Target, an HK97 gp10 family phage protein from Candidatus Woesearchaeota: MVKITVISPDLARLGKKMSDLKDDGFKKEVHESIRKVLPVIHRDAYENCPKDTGILSASLNVGFEDETTGYIADGVFYGVFQEEGTRFIEPKHFMRNAVNKNFPRVENEVTASIKKKFNQ

Starting minibinder, 77 residues: MKKILKKLKEKKKDFEERKKEYLKKAENPDNPYKDPETGKVYPFPPEVKETFIRDPKLHIKILDELIEIAKEKIAKE

Predicted complex (target, then binder):
Amino acid sequence: MVKITVISPDLARLGKKMSDLKDDGFKKEVHESIRKVLPVIHRDAYENCPKDTGILSASLNVGFEDETTGYIADGVFYGVFQEEGTRFIEPKHFMRNAVNKNFPRVENEVTASIKKKFNQ
Amino acid sequence: MKKILKKLKEKKKDFEERKKEYLKKAENPDNPYKDPETGKVYPFPPEVKETFIRDPKLHIKILDELIEIAKEKIAKE
Repeated sequence: MVKITVISPDLARLGKKMSDLKDDGFKKEVHESIRKVLPVIHRDAYENCPKDTGILSASLNVGFEDETTGYIADGVFYGVFQEEGTRFIEPKHFMRNAVNKNFPRVENEVTASIKKKFNQ
Repeated sequence: MKKILKKLKEKKKDFEERKKEYLKKAENPDNPYKDPETGKVYPFPPEVKETFIRDPKLHIKILDELIEIAKEKIAKE
């Protein structure tokens, strides 16, 4: 079973480090921005996931580890072999690539939301 | 708003120093990443290097935009 955080430490740290600028620390804005992009990340990971039996791709899930930390994960023990590869399996990085491809969307959403709230 | 502007600048300085430290760490051959599966050694793992640079860049970008908003509000007072 492999779990990859959708928001790298960057966005989790952003929410916490901005907390002393506003009462809520922009946690809601970060959370909502991640929540909007998680389905897109899931879809991209699913499309690029190996589909031999469909068990690995069907096990893919997204959610929140905490308020500002999203994740994508597989639900099977062998998912790591396809994601990271082995001696005999070329790495697919289907979850990591989905996160990296969509990180600019999260960045834009977070920035716009934080700017809007800061102006209020 | 002047207090907030000062805090924003302090946070930006902190992230600029963090970025500087991360770039030095990435150049240091004594901090290699060893792939646990292959045993191959890299000077810096790709995803950690990207995080080290991407993290402070994102924070600095957002802080710069907030600093400009704060300056505009002060100028209107």

The site is a mostly helical surface of the target, with one stretch running from Pro9 to Lys22, another from Val99 to Asn119, and strand residues alongside. All structures and binding effects here are computed, not measured, and may be mistaken.

Each design makes replacements in the template, meaning the best binder so far. The first template is the starting sequence, which has no reliably predicted position on the target.

## Design 1: Ala70 to Val

Ala70 sits in the binder's second helix, with no contacts we can trust. Modeling suggests that the binder loses affinity with Val here. Its placement remains uncertain, so contacts cannot explain the loss, and Ala stays.

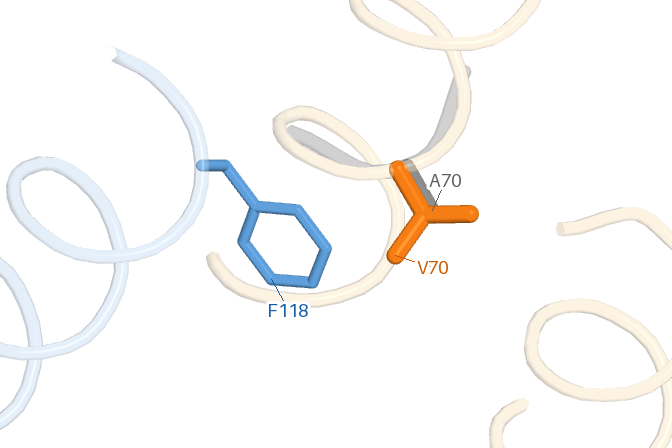
Ala70 to Val near target Phe118, with the old binder laid onto the new pose, the old side chain gray, the new one orange and the target blue. Dashes in these pictures mark polar contacts in a single prediction; only those that persist from model to model count as bonds in the text.

## Design 2: Glu37 to Ser

Glu37 is in a binder loop, also without known partners. Predicted binding stays put. There is still no dependable pose, and the template is unchanged.

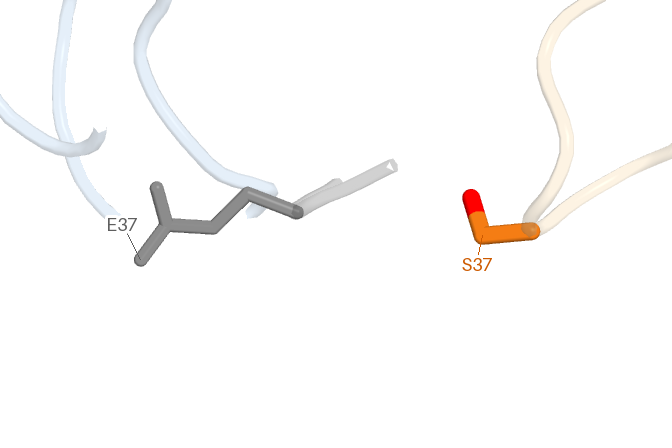
Glu37 to Ser, with the old binder laid onto the new pose and no target residue close enough to draw.

## Design 3: His59 to Val

His59 is in the second helix of the still unplaced binder. The computed result is an improvement. The binder now settles on the target, with Val59 against target Asp10 and Leu14. A compact hydrophobic side chain probably suits that leucine better than a polar ring. This becomes the template.

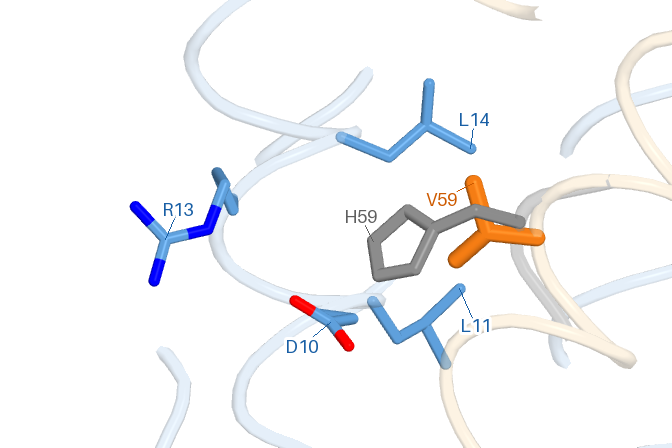
His59 to Val with target Asp10, Leu11, Arg13 and Leu14.

## Design 4: Arg18 to Lys, Leu58 to Phe

Arg18, in the first helix, forms a salt bridge with target Asp10 while lying against the like-charged target Arg13. Leu58, in the second, touches target Leu11 and Glu107. With both replaced, predicted binding comes out weaker than the template's, and the pose turns uncertain again. Lys may bridge less well, or Phe may be too bulky; we cannot tell which. Neither is kept.

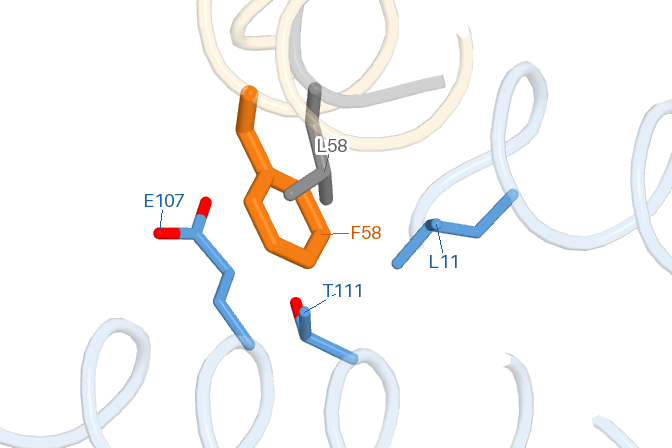
Leu58 to Phe with target Leu11, Glu107 and Thr111.

## Design 5: Lys11 to Phe, Asp14 to Glu

Both are in the first helix, where Lys11 pairs with target Asp20 and Asp14 has no steady partner. Modeling suggests that the binder gains affinity.

Phe11 lies against target Lys17, Met18 and Leu21, and Glu14 forms a salt bridge with that same lysine. Binder Phe15 also picks up target Lys17. Covering hydrophobic surface plausibly outweighs the lost charge pair, and Glu reaches farther than Asp, but the credit cannot be divided. Both carry forward.

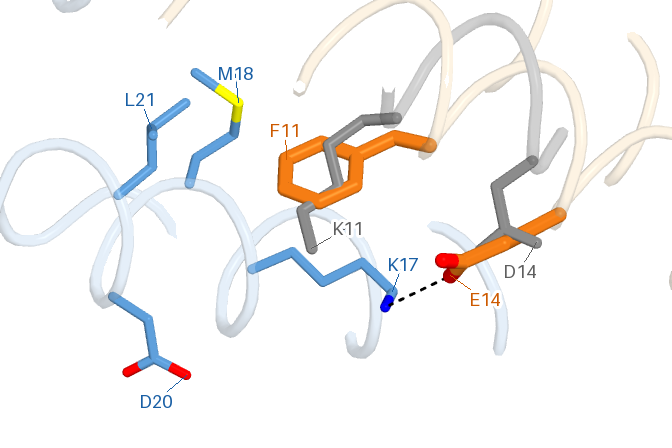
Lys11 to Phe and Asp14 to Glu with target Lys17, Met18, Asp20 and Leu21.

## Design 6: Pro56 to Val

Pro56, in the second helix, only grazes target Asp10. Predicted binding goes up. Val56 rests more fully against that aspartate, though binder Leu58 loses touch with target Leu11. Removing proline also restores a backbone NH, which may steady the helix. Val joins the template.

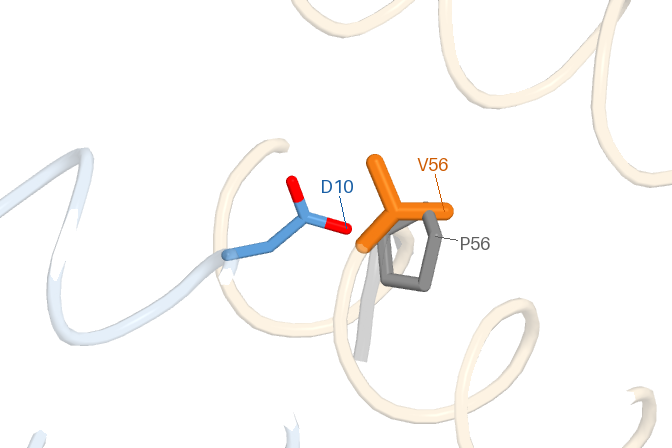
Pro56 to Val with target Asp10.

## Design 7: Phe11 to Tyr

Phe11 touches target Lys17, Met18 and Leu21. In the model, Tyr is a neutral change. It keeps only the lysine contact, while binder Ala70 picks up target Phe118, perhaps offsetting the loss. Phe stays.

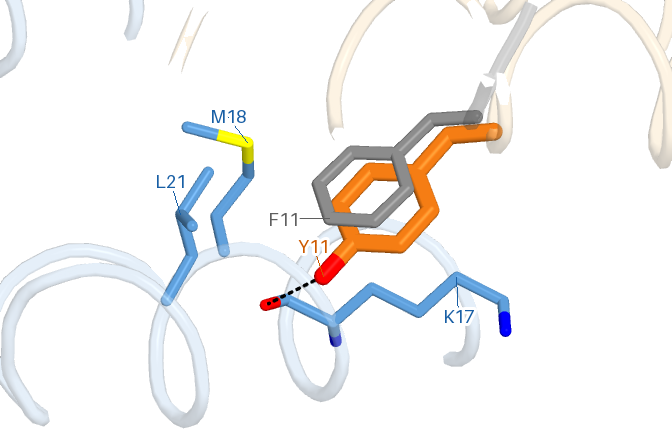
Phe11 to Tyr with target Lys17, Met18 and Leu21.

## Design 8: Asp55 to Asn

Asp55, in the second helix, hydrogen bonds to target Ser8, including its backbone. With Asn, computed binding comes out stronger than the template's.

Asn55 bonds to the backbone of target Val6 and Ser8 and touches target Ile7 and Phe103. An amide can donate as well as accept hydrogen bonds, which likely suits exposed backbone better than a carboxylate. Binder Thr51 also gains a backbone hydrogen bond to target Thr5, and binder Lys40 pairs with target Asp66. Asn is kept.

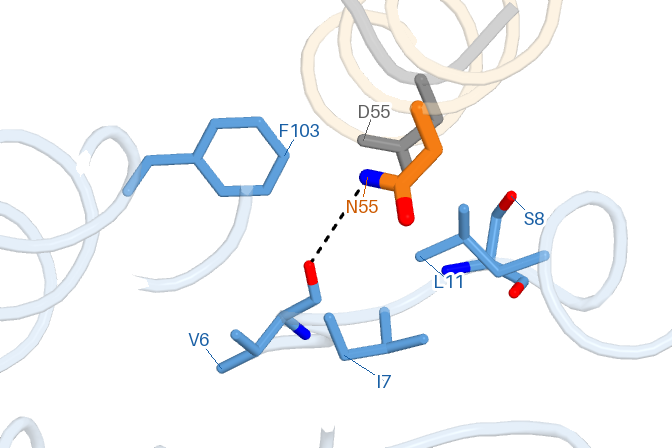
Asp55 to Asn with target Val6, Ile7, Ser8, Leu11 and Phe103.

## Design 9: Lys71 to Glu

Lys71, late in the second helix, makes no lasting target contact. Modeling suggests that the binder loses affinity on reversing this charge. Glu71 has no partner either, but binder Thr51 lets go of target Thr5, and binder Lys40 switches from target Asp66 to Glu65. The effect looks indirect, and its cause is unclear. Lys stays.

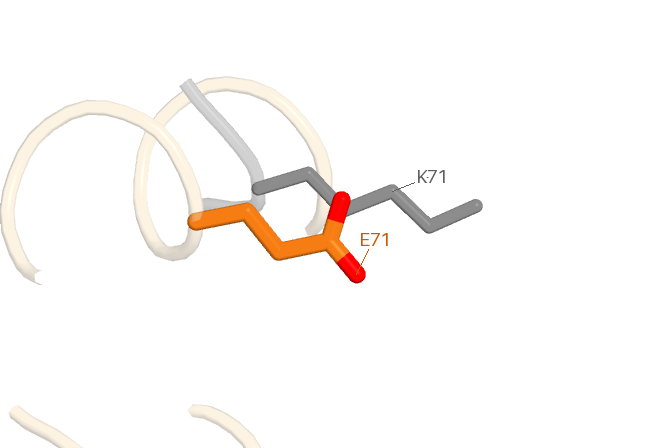
Lys71 to Glu, with no target residue close enough to draw.

## Design 10: Asn31 to Lys, Tyr42 to Trp, Lys49 to Ala

Tyr42, on a binder strand, touches target Pro9. Asn31, in a loop, and Lys49, in the second helix, have no steady partners. Predicted binding goes up.

Trp42 keeps target Pro9 and reaches target Thr69, while Lys31 and Ala49 stay out of contact. The larger ring is a plausible explanation, but the other replacements could act through the fold or overall charge. All three enter the template.

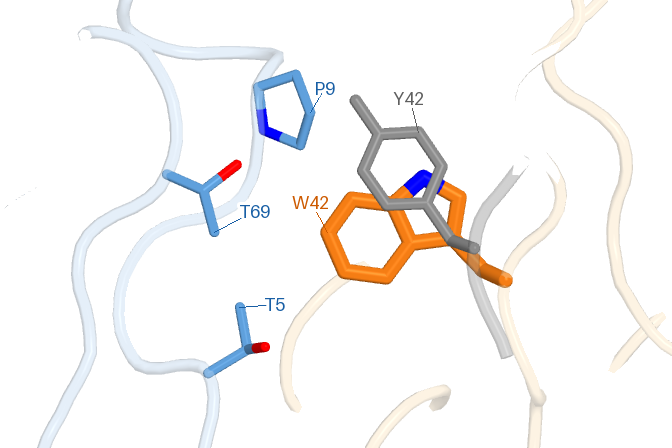
Tyr42 to Trp with target Thr5, Pro9 and Thr69.

## Design 11: Ile4 to Trp, Phe15 to Arg, Glu50 to Leu

In the first helix, Ile4 touches target Leu21 and Phe118, and Phe15 spans target Asp10, Arg13, Leu14 and Lys17. Glu50, in the second, brushes target Asn100. The computed result is a large setback.

Trp4 adds target Met18 and Lys22, but binder Phe11 loses target Met18 and Leu21. Arg15 pairs with target Asp10, near the like-charged target Arg13, and binder Arg18 loses its own bridge. Leu50 still only brushes its neighbor. Crowding by Trp and loss of the Phe15 ring are both plausible causes. None of these is kept.

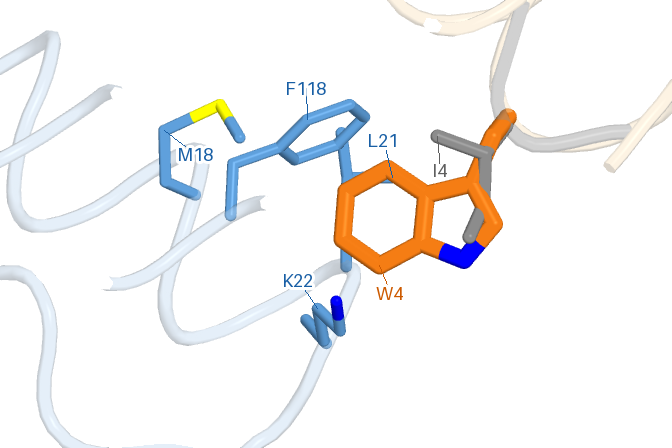
Ile4 to Trp with target Met18, Leu21, Lys22 and Phe118.

## Design 12: Glu37 to Ala

In the current template, Glu37 forms a salt bridge with target Arg13. With Ala, predicted binding comes out about the same. The contact disappears, so this loop bridge probably contributes little, as is common for solvent-exposed pairs. The template keeps Glu.

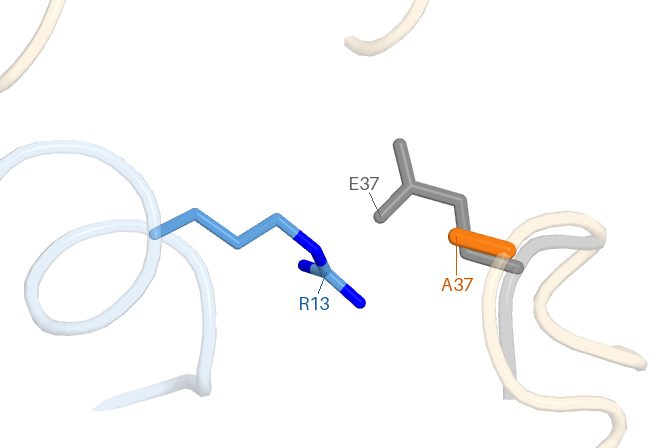
Glu37 to Ala with target Arg13.

## Design 13: Arg54 to Ala

Arg54, in the second helix, hydrogen bonds to target Asn100 and leans on target Phe103. Modeling suggests that the binder retains its affinity. Ala54 still touches the phenylalanine, so the hydrogen bond appears dispensable. With nothing gained, Arg stays.

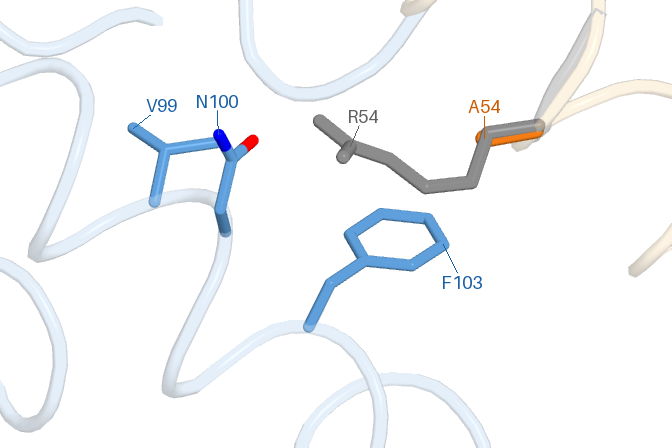
Arg54 to Ala with target Val99, Asn100 and Phe103.

## Design 14: Phe15 to Tyr, Arg18 to Glu, Arg54 to Ile

Phe15 covers target Asp10, Arg13, Leu14 and Lys17, Arg18 bridges to target Asp10, and Arg54 meets target Asn100 and Phe103. Predicted binding goes down.

Tyr15 gains backbone hydrogen bonds to target Asp10 and Leu14 but loses packing against target Arg13 and Leu14. Glu18 puts a negative charge beside target Asp10, and Ile54 keeps only target Phe103. Since Ala is tolerated at position 54, I suspect the first-helix replacements, though neither is isolated. The template stands.

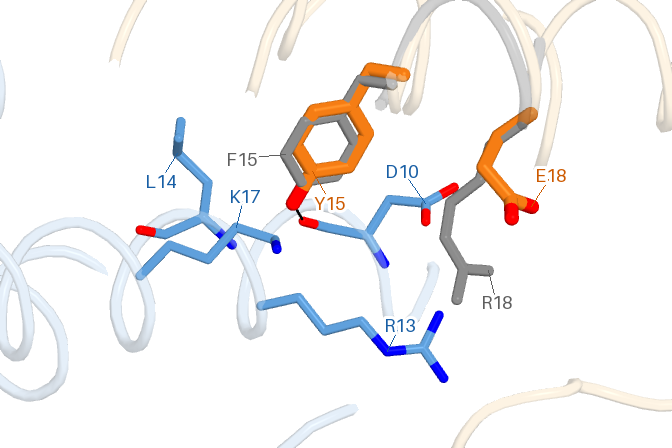
Phe15 to Tyr and Arg18 to Glu with target Asp10, Arg13, Leu14 and Lys17.

## Design 15: Glu50 to Ile

Glu50 makes only glancing contact with target Asn100. The prediction is a neutral change. Ile50 finds no steady partner, suggesting that this position offers a hydrophobic side chain little to cover. Glu stays.

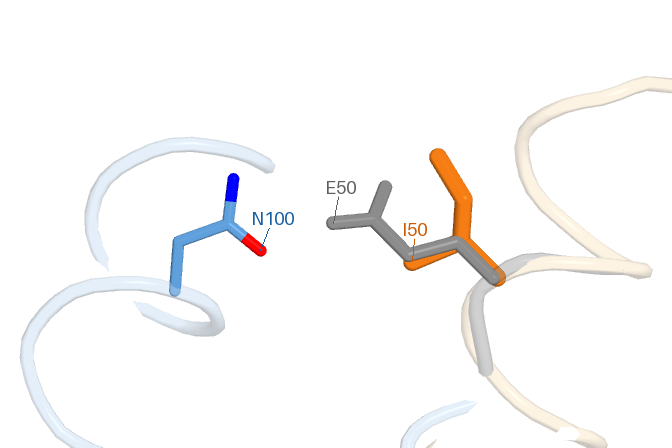
Glu50 to Ile with target Asn100.

## Design 16: Phe11 to His, Phe15 to Leu

Together these rings cover the target's helix from Asp10 to Leu21. With both replaced, computed binding comes out weaker than the template's. His11 keeps only target Lys17, and Leu15 just grazes target Asp10. Tyr11 loses the same contacts at no clear cost, which points toward position 15, although His may carry its own penalty. Both phenylalanines stay.

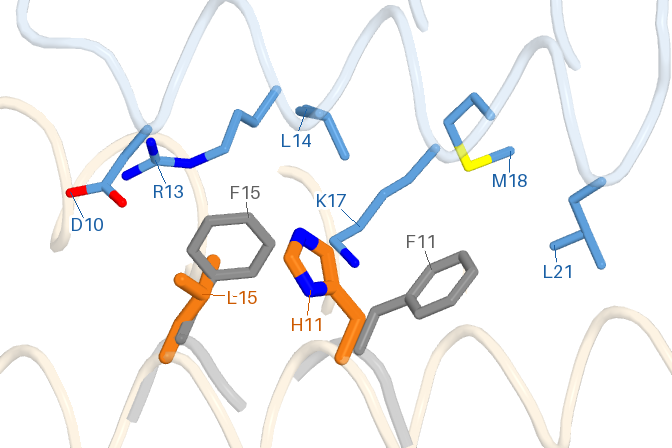
Phe11 to His and Phe15 to Leu with target Asp10, Arg13, Leu14, Lys17, Met18 and Leu21.

## The best design and what the target favors

Design 10 is the best overall, with a confidently modeled interface and far stronger predicted binding than the start. It carries Phe11, Glu14, Lys31, Trp42, Ala49, Asn55, Val56 and Val59.

Its sequence: MKKILKKLKEFKKEFEERKKEYLKKAENPDKPYKDPETGKVWPFPPEVAETFIRNVKLVIKILDELIEIAKEKIAKE

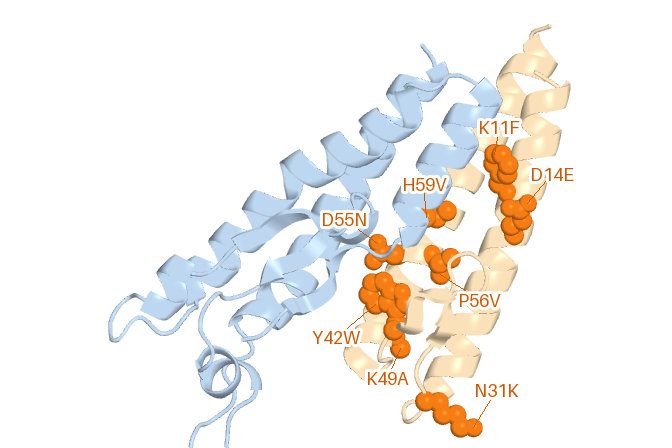
The final complex, with the target pale blue, the binder pale orange and side chains that differ from the start as orange spheres.

The predictions favor hydrophobic cover over target Leu11, Leu14, Met18, Leu21, Ile114 and Phe118. The binder's first helix supplies Ile4, Leu8 and aromatic rings at 11 and 15. Its second supplies a compact Val59 along with Leu58, Ile62, Leu63, Leu66 and Ile69, most of them never varied. Val is preferred to Pro at 56.

Around that core, the models favor Asn55 for hydrogen bonding to the target's backbone at Val6 and Ser8. Trp42 over target Pro9, Glu14 beside target Lys17 and Arg18 beside target Asp10 also belong to the best design, though each is tested only in combination. Binder positions 37, 50 and 54 appear tolerant.

The predictions argue against Val at 70 and Glu at 71, for reasons the contacts leave open. They also suggest caution about adding bulk at 4 or 58 and replacing Phe15 or Arg18, since every design that does so scores as a weaker binder, always with other replacements present.